# Mutating a nanobody against ferrous iron transport protein A

The target, ferrous iron transport protein A from Bacillota, had the sequence: MHHADTVTPENCHTHSAGGPRVPLSFVRAGKEATVQSVSGKDETKRFLGSLGLVEGAHVCVISEMNGDVIVKVKGTRVAISKSMARRVMTV

The starting nanobody had the sequence: DVQLVESGGGVVQPGGSLRLSCVASGYNLGGFIMGWYRQAPGKEREKVAHIDSLGDQDYADSAKGRFTISRDESKNTVYLQMNSLRPEDTAAYYCRALHMLRALFYWGQGTLVTVSS

Structure prediction before any mutation:
């Protein structure tokens, strides 16, 4: 029986916004960003929205793992794939 | 809890094909980013391929064009079709499940693939 690996939780530091628009996949661990837009088909947008990734949401990147990211949004940690993170534009 | 069982490994000649399976129990695949990783003796475990809950695939450069990851939600199974196998593909292959809402990893026990004349 294989034990589950735990993703290391970390705090995000509050920073003044003002950086360039980048996909969530480019946001470094430990940084906070605000969702500007989500691209893709309606199903993709609805799915990401169900995870809390909607315009105006504050997102904290906890860790990055081979393109996948763990983020904190609305007080909850979620994992999203590289493809999903690429669809979320942030500032 | 989540359990992953890999199968389909074996010994094959160069140029051959194998299909690996990863059967998941204790959950359905819709909440996971699934992946295949491999580790050759003396080397670090490396990504081979990922497939997310929306069906989007991502491959390591070494796998592109030769390997295909897929999933069948009705069987709670993820596959890795490996074609045109080379001796450098010899490794233990591991299934990985990343639970999206829990942000937790699960690993299988691995299945051995040997590509040798």
């Amino acid at each position: 029986m294989h034990h589950a690996d735990t993703v290391t939780p970390e705090n995000c530091h509050t920073h003044s916004a003002g950086g360039p628009r980048v996909p969530l996949s480019f946001v470094r661990a430990g940084k906070e960003a605000t969702v500007q837009s989500v691209s893709g088909k309606d199903e993709t947008k609805r799915f990401l929205g169900s995870l809390g990734l909607v315009e105006g949401a504050h997102v904290c990147v906890i860790s990055e793992m081979n393109g996948d990211v763990i983020v904190k949004v609305k007080g909850t940690r979620v994992a999203i794939s590289k493809s999903m993170a690429r669809r979320v534009m942030t500032v | 809890d989540v359990q992953l069982v890999e199968s389909g490994g074996g010994v094959v000649q160069p140029g051959g094909s194998l299909r690996l399976s990863c059967v998941a129990s204790g959950y359905n695949l819709g909440g996971f980013i699934m992946g295949w990783y491999r580790q050759a003796p003396g080397k670090e475990r490396e990504k081979v391929a990922h497939i997310d809950s929306l069906g989007d695939q991502d491959y390591a450069d070494s796998a592109k064009g030769r390997f295909t990851i897929s999933r069948d939600e009705s069987k709670n199974t993820v596959y890795l079709q490996m074609n045109s196998l080379r001796p450098e593909d010899t490794a233990a292959y591991y299934c990985r499940a990343l639970h999206m809402l829990r942000a937790l990893f699960y690993w299988g026990q691995g299945t051995l693939v040997t590509v040798s004349s």

The site comprised target strand residues Asp68, Ile70 and Thr76 to Ser81, loop residues Asn66 and Gly67, and helical residues including Phe47, Leu51, Met84 and Arg87. Numbering is sequential along each chain and follows no antibody scheme.

Nothing here was measured; all structures and effects on binding are predictions. Each trial mutated the parent, the best nanobody up to that point.

## Trial 1: Leu54His/Asp56Gln/Ala103Arg/Phe105Leu

In the binder's CDR2, Leu54 lay against target Thr44, Phe47 and Met84, while Asp56 hydrogen-bonded to target Ser83 and formed a salt bridge with Arg87. In CDR3, Ala103 and Phe105 touched target Ile70 and Met65, respectively.

With these mutations made, the parent was predicted to remain much the better binder. The variant could not be placed reliably. Losing a salt bridge and putting polar groups against nonpolar surfaces may both have hurt.

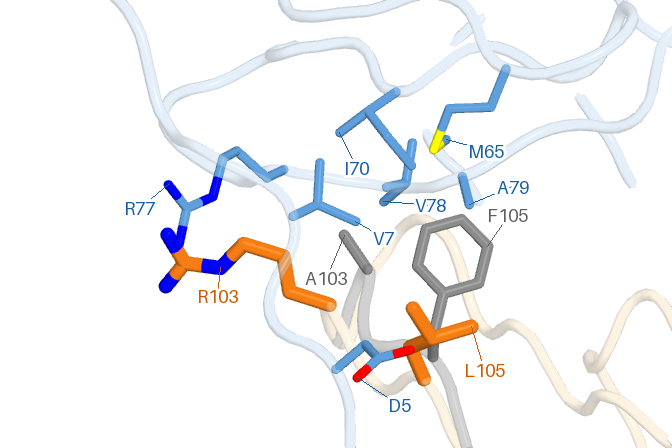
Ala103Arg/Phe105Leu overlaid on the parent pose near target Met65 and Ile70, with old side chains gray, new ones orange and target residues blue. These views use one predicted model apiece and draw its polar contacts as dashes; the text goes by what most predictions agree on, which may be fewer bonds.

## Trial 2: Asp52Arg/Leu98Glu/Leu104Lys/Phe105Trp

Binder Asp52 hydrogen-bonded to target Ser81, and Leu98 rested on target Asp68 and Ala79. Leu104 had no lasting contact, and Phe105 met target Met65.

Following these mutations, the target was expected to be bound far worse than by the parent. No dependable complex emerged. Arginine may have crowded target Ser81, and glutamate may have repelled target Asp68.

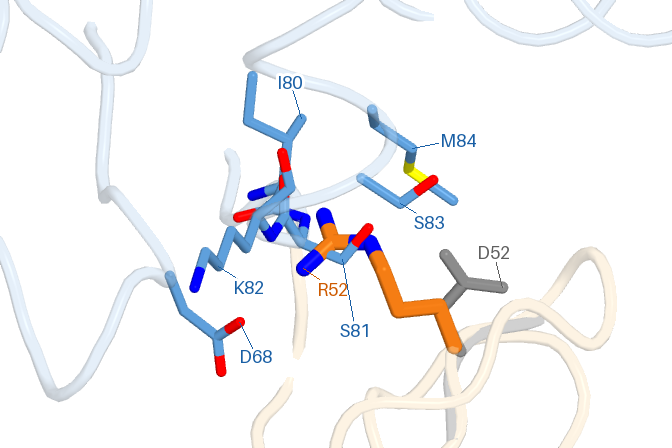
Asp52Arg overlaid on the parent pose near target Ser81 and Met84.

## Trial 3: Ser53Arg/Asp58Ala/Leu104Asn/Phe105Leu

Binder Ser53 grazed target Phe47 and Met84, and Asp58 formed a salt bridge with target Lys82. Leu104 and Phe105 sat as before.

Against the parent, this variant lost heavily on predicted binding. Arg53 reached target Phe47, but the Lys82 bridge and Met65 contact disappeared, as did binder His50's hydrogen bond to target Asp68. These losses probably outweighed a new bridge from binder Lys47 to that aspartate.

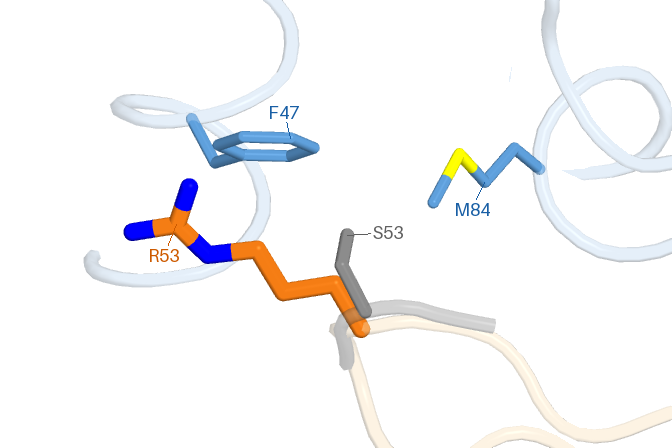
Ser53Arg beside target Phe47 and Met84.

## Trial 4: Phe105Val

Binder Phe105, which leaned on target Met65, was changed alone.

With valine in place, the parent was predicted to be outperformed, and the mutation was carried forward. Val105 only brushed Met65, while framework Tyr37 gained packing against target Asn66. The aromatic ring seemed dispensable, although the contacts did not clearly explain the gain.

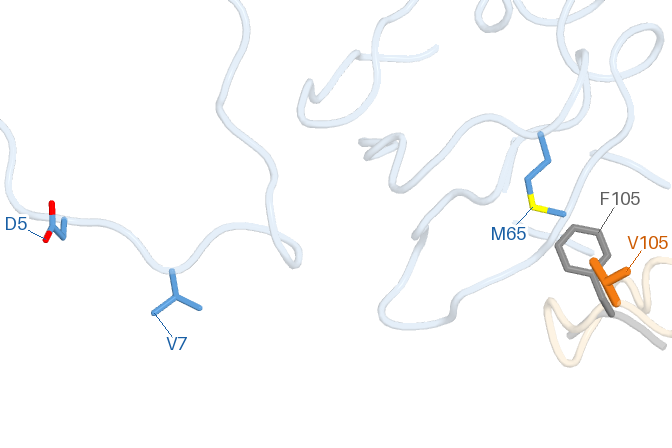
Phe105Val beside target Asp5, Val7 and Met65.

## Trial 5: Gln57Thr/Leu101Phe

Gln57 in CDR2 had no steady partner, and Leu101 in CDR3 only skimmed target Leu51, Arg77 and Val78.

After these mutations, the target was predicted to be bound better, and both were kept. Phe101 settled against target Phe47 and Leu51, while binder Met100 added contacts with target Leu51 and Ala79. Thr57 still had no partner, so the larger ring filling a hydrophobic patch was the likelier cause, though neither mutation was tested alone.

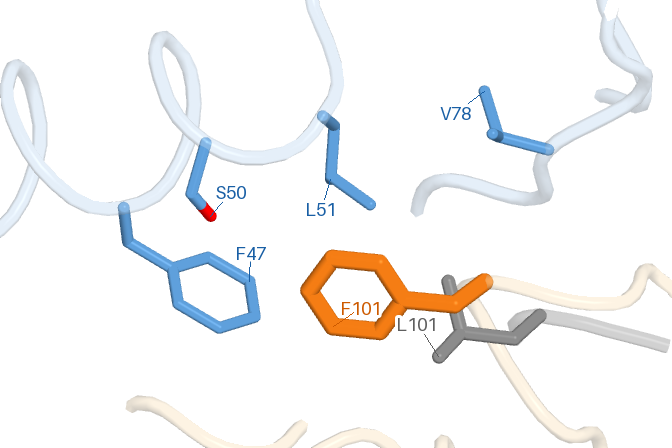
Leu101Phe beside target Phe47, Ser50 and Leu51.

## Trial 6: His99Asn

His99 in CDR3 made only glancing contact with target Ala79.

Against the parent, the variant roughly tied on predicted binding and was not kept. Asn99 touched Ala79 just as lightly, suggesting that neither side chain contributed much.

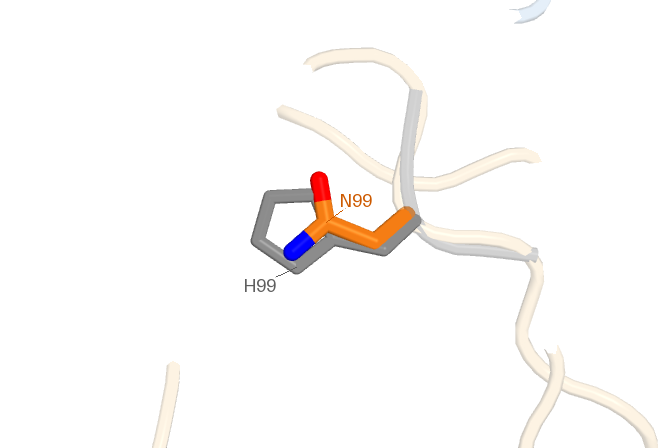
His99Asn, with no target residue near enough to draw.

## Trial 7: Ser53Pro/Met100Ala

Binder Ser53 grazed target Phe47 and Met84. Met100 nestled among target Phe47, Leu51, Ala79, Ile80 and Met84, its backbone hydrogen-bonding to that of Ala79.

With both mutations made, the parent was predicted to be about matched, and it stayed. Ala100 kept the backbone bond but lost the packing, while Pro53 pressed against target Phe47 and Met84. The nonpolar proline ring may have compensated for the missing methionine.

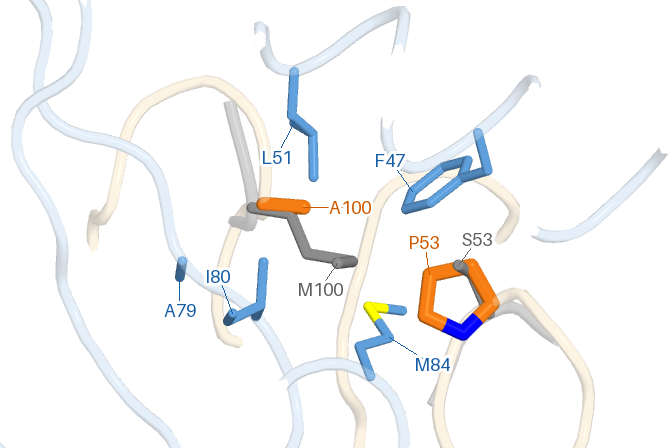
Ser53Pro/Met100Ala beside target Phe47, Ala79 and Met84.

## Trial 8: Asp52Asn

Asp52 in CDR2 hydrogen-bonded to target Ser81 and lay against Met84.

Following this mutation, the target was expected to be bound far worse, and no reliable binding position was found. Asparagine is nearly the same size but is neutral and replaces one acceptor oxygen with a donor group, so the carboxylate itself probably mattered.

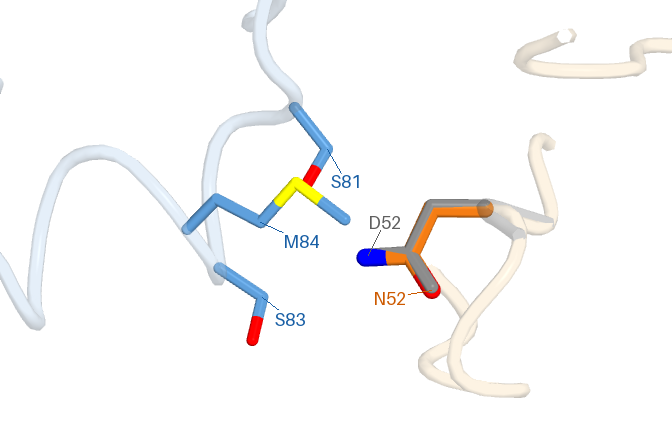
Asp52Asn overlaid on the parent pose near target Ser81, Ser83 and Met84.

## Trial 9: Ile33His/Asp56Leu/Ala103Trp/Val105Trp

Ile33 in CDR1 touched target Asp68, Ile80 and Ser81, and Asp56 engaged target Ser83 and Arg87. Ala103 met target Ile70, Arg77 and Val78, while Val105 brushed target Met65.

Against the parent, this set lost by a wide margin on predicted binding. The nanobody shifted, with His33 hydrogen-bonding to the target's Ala79 backbone and Trp105 to target His3. However, Leu56 could not keep aspartate's polar bonds, and framework hydrogen bonds to target Asn66 vanished. The added bulk may have displaced a better fit.

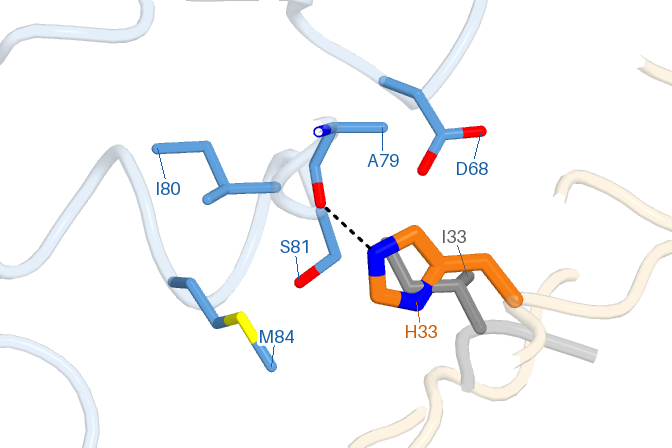
Ile33His beside target Asp68, Ala79 and Ser81.

## Trial 10: Leu54Phe/Arg96Pro

Binder Leu54 contacted target Glu43, Thr44 and Met84, and Arg96 formed a salt bridge with target Asp68.

With these mutations, the parent was predicted to be by far the better binder, and the variant's placement was uncertain. Proline removed the bridging charge and may have distorted the base of CDR3, but its effect could not be separated from that of Phe54.

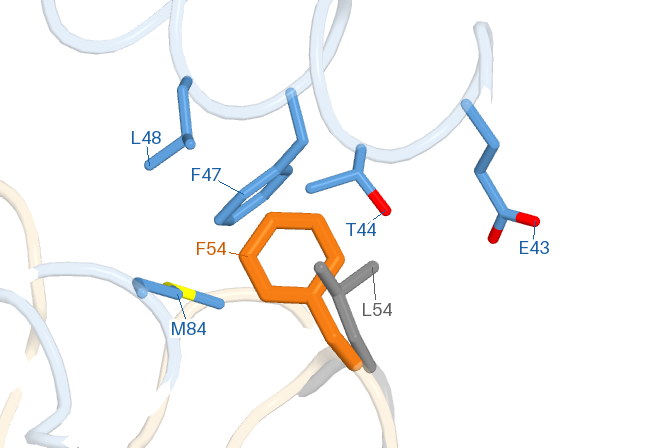
Leu54Phe overlaid on the parent pose near target Thr44, Phe47 and Met84.

## Trial 11: Ile33Gln/Met100Glu

Binder Ile33 and Met100 both touched target Ile80, with Met100 also reaching target Phe47, Leu51 and Met84.

Afterward, the target was predicted to be bound far worse than by the parent. No trustworthy complex was obtained, plausibly because burying polar or charged groups on this hydrophobic surface would strip them of water with little compensation.

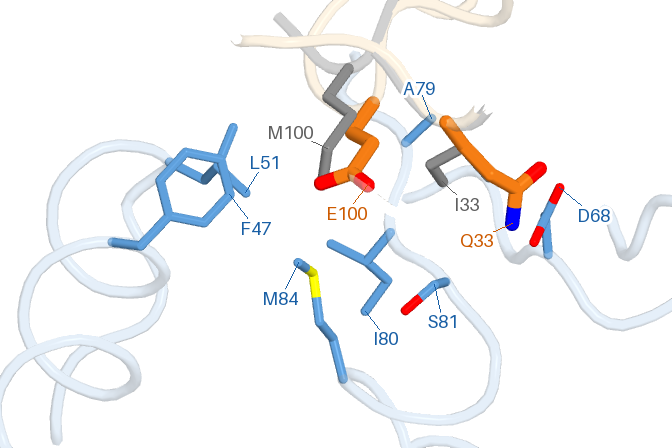
Ile33Gln/Met100Glu overlaid on the parent pose near target Phe47, Ile80 and Met84.

## Trial 12: Asp52Ser/Val105Ile

Binder Asp52 bonded to target Ser81, whereas Val105 scarcely reached target Met65.

Against the parent, this pair lost heavily on computed binding and had no well-defined position. Given the result for Asp52Asn, loss of the carboxylate was the likelier cause.

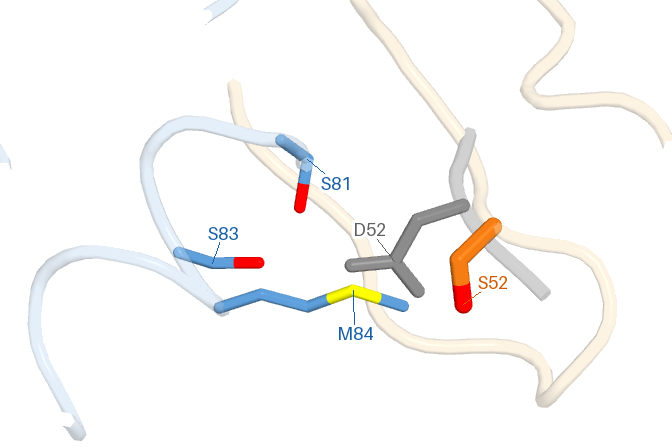
Asp52Ser beside target Ser81, Ser83 and Met84.

## Trial 13: Ile33Pro/Asp52Gln/His99Ser/Phe101Tyr

Binder Ile33 and Asp52 both met target Ser81, His99 skimmed target Ala79, and Phe101 rested on target Phe47 and Leu51.

With all four changed, the parent was expected to remain much the stronger binder. No contacts could be assigned with confidence. Removing the charge at position 52 may have sufficed, though proline could also have disturbed CDR1.

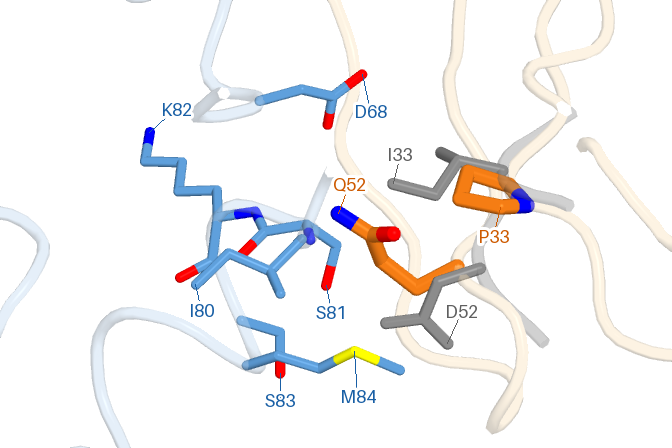
Ile33Pro/Asp52Gln overlaid on the parent pose near target Asp68, Ile80 and Ser81.

## Trial 14: Leu29Ile

Leu29 in CDR1 had no persistent target contact.

Following the mutation, the target was predicted to be bound about as well as by the parent, which was retained. Ile29 also stayed off the interface. Binder Leu98 gained contact with target Ile70 and Phe101 lost target Phe47, changes that may have cancelled.

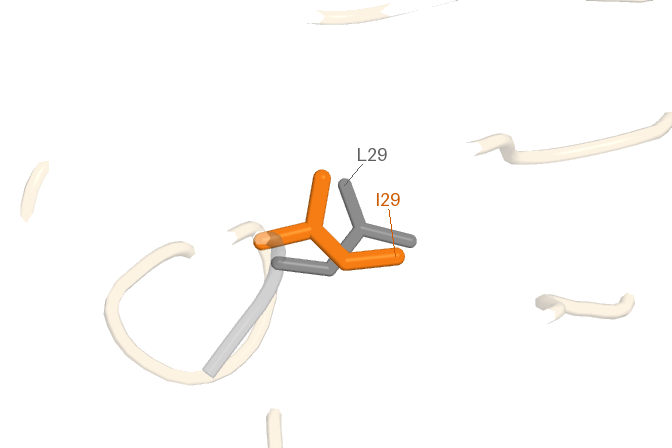
Leu29Ile, with no target residue near enough to draw.

## Trial 15: Asp52Glu/Ser53Thr

Binder Asp52 hydrogen-bonded to target Ser81, and Ser53 lightly touched target Phe47 and Met84.

Against the parent, the variant fell far behind on predicted binding. Thr53 contacted Phe47, and Glu52 still lay against target Ser81 and Met84, but without the hydrogen bond. Glutamate kept the charge, yet its extra methylene probably misplaced the carboxylate. A contribution from Thr53 could not be excluded.

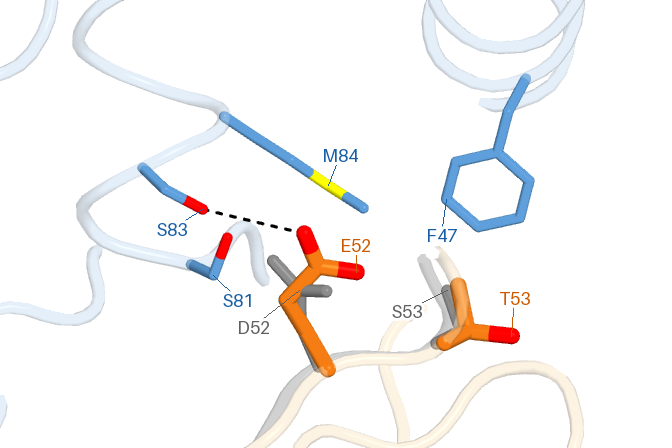
Asp52Glu/Ser53Thr beside target Phe47, Ser81 and Met84.

## Trial 16: Ser53Pro/His99Asn/Met100Ala/Arg102Thr

Binder Ser53, His99 and Arg102 made marginal contacts with target Phe47, Ala79 and Arg77, respectively. Met100 covered the hydrophobic patch and bonded to the target's Ala79 backbone.

With these mutations made, the parent was predicted to be outperformed, and all four were carried forward. Pro53, Leu54 and Ala100 all met target Phe47, and the backbone bond survived, although framework Tyr37 lost its hold on target Asn66. Asn99 and Thr102 remained peripheral. The mutations other than Arg102Thr had given ties in trials 6 and 7, so the gain may have come from combining them or from removing a positive charge near target Arg77.

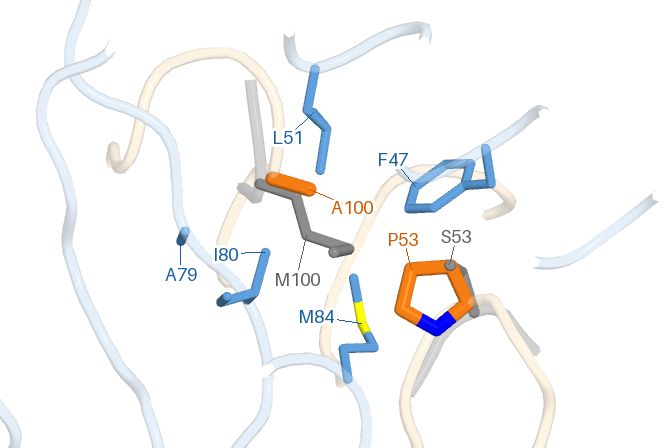
Ser53Pro/Met100Ala beside target Phe47, Leu51 and Ala79.

## Trial 17: Gly31Phe/Pro53Leu

Gly31 in CDR1 just reached target Phe47, on which Pro53 rested.

Following these mutations, the target was expected to be bound worse, so the parent stayed. Phe31 still only grazed Phe47. Leu53 touched target Phe47 and Met84, but binder Leu54 lost its Phe47 contact. Proline's rigidity may have positioned CDR2 better, or glycine may have suited the CDR1 backbone.

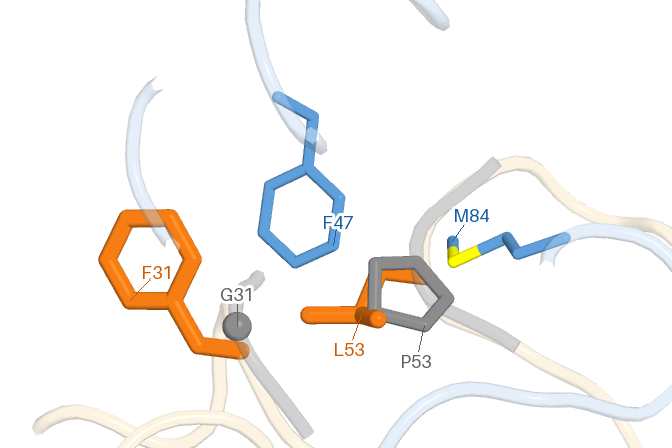
Gly31Phe/Pro53Leu beside target Phe47 and Met84.

## The final design and its interface

The best design overall came from trial 16: DVQLVESGGGVVQPGGSLRLSCVASGYNLGGFIMGWYRQAPGKEREKVAHIDPLGDTDYADSAKGRFTISRDESKNTVYLQMNSLRPEDTAAYYCRALNAFTALVYWGQGTLVTVSS

It carried Ser53Pro/Gln57Thr/His99Asn/Met100Ala/Leu101Phe/Arg102Thr/Phe105Val and was predicted to bind far better than the starting nanobody, through a confidently modelled interface.

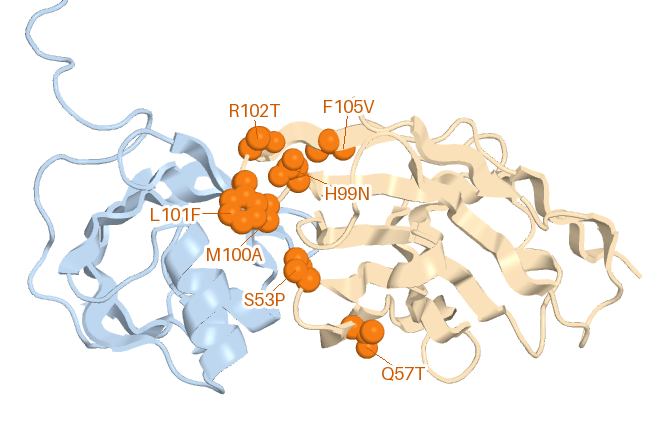
The final complex, with the target pale blue, the binder pale orange and side chains differing from the start as orange spheres.

The predictions favored a binder with precisely placed polar anchors. The clearest was aspartate at position 52, bonded to target Ser81. Binder Asp56 and Arg96 paired with target Arg87 and Asp68, though neither was mutated alone, and binder Lys47 and His50 held the target's Asn66 backbone.

Around these anchors, the predictions favored nonpolar side chains: binder Ile33, Leu98 and a small Ala103 along the target strands, and Pro53, Leu54 and an aromatic Phe101 around target Phe47. Position 100 supplied a backbone bond to target Ala79 with methionine or, alongside Pro53, alanine. They disfavored every tested replacement of Asp52, as well as combinations that broke salt bridges, put charge on the hydrophobic patch or added bulk at position 103.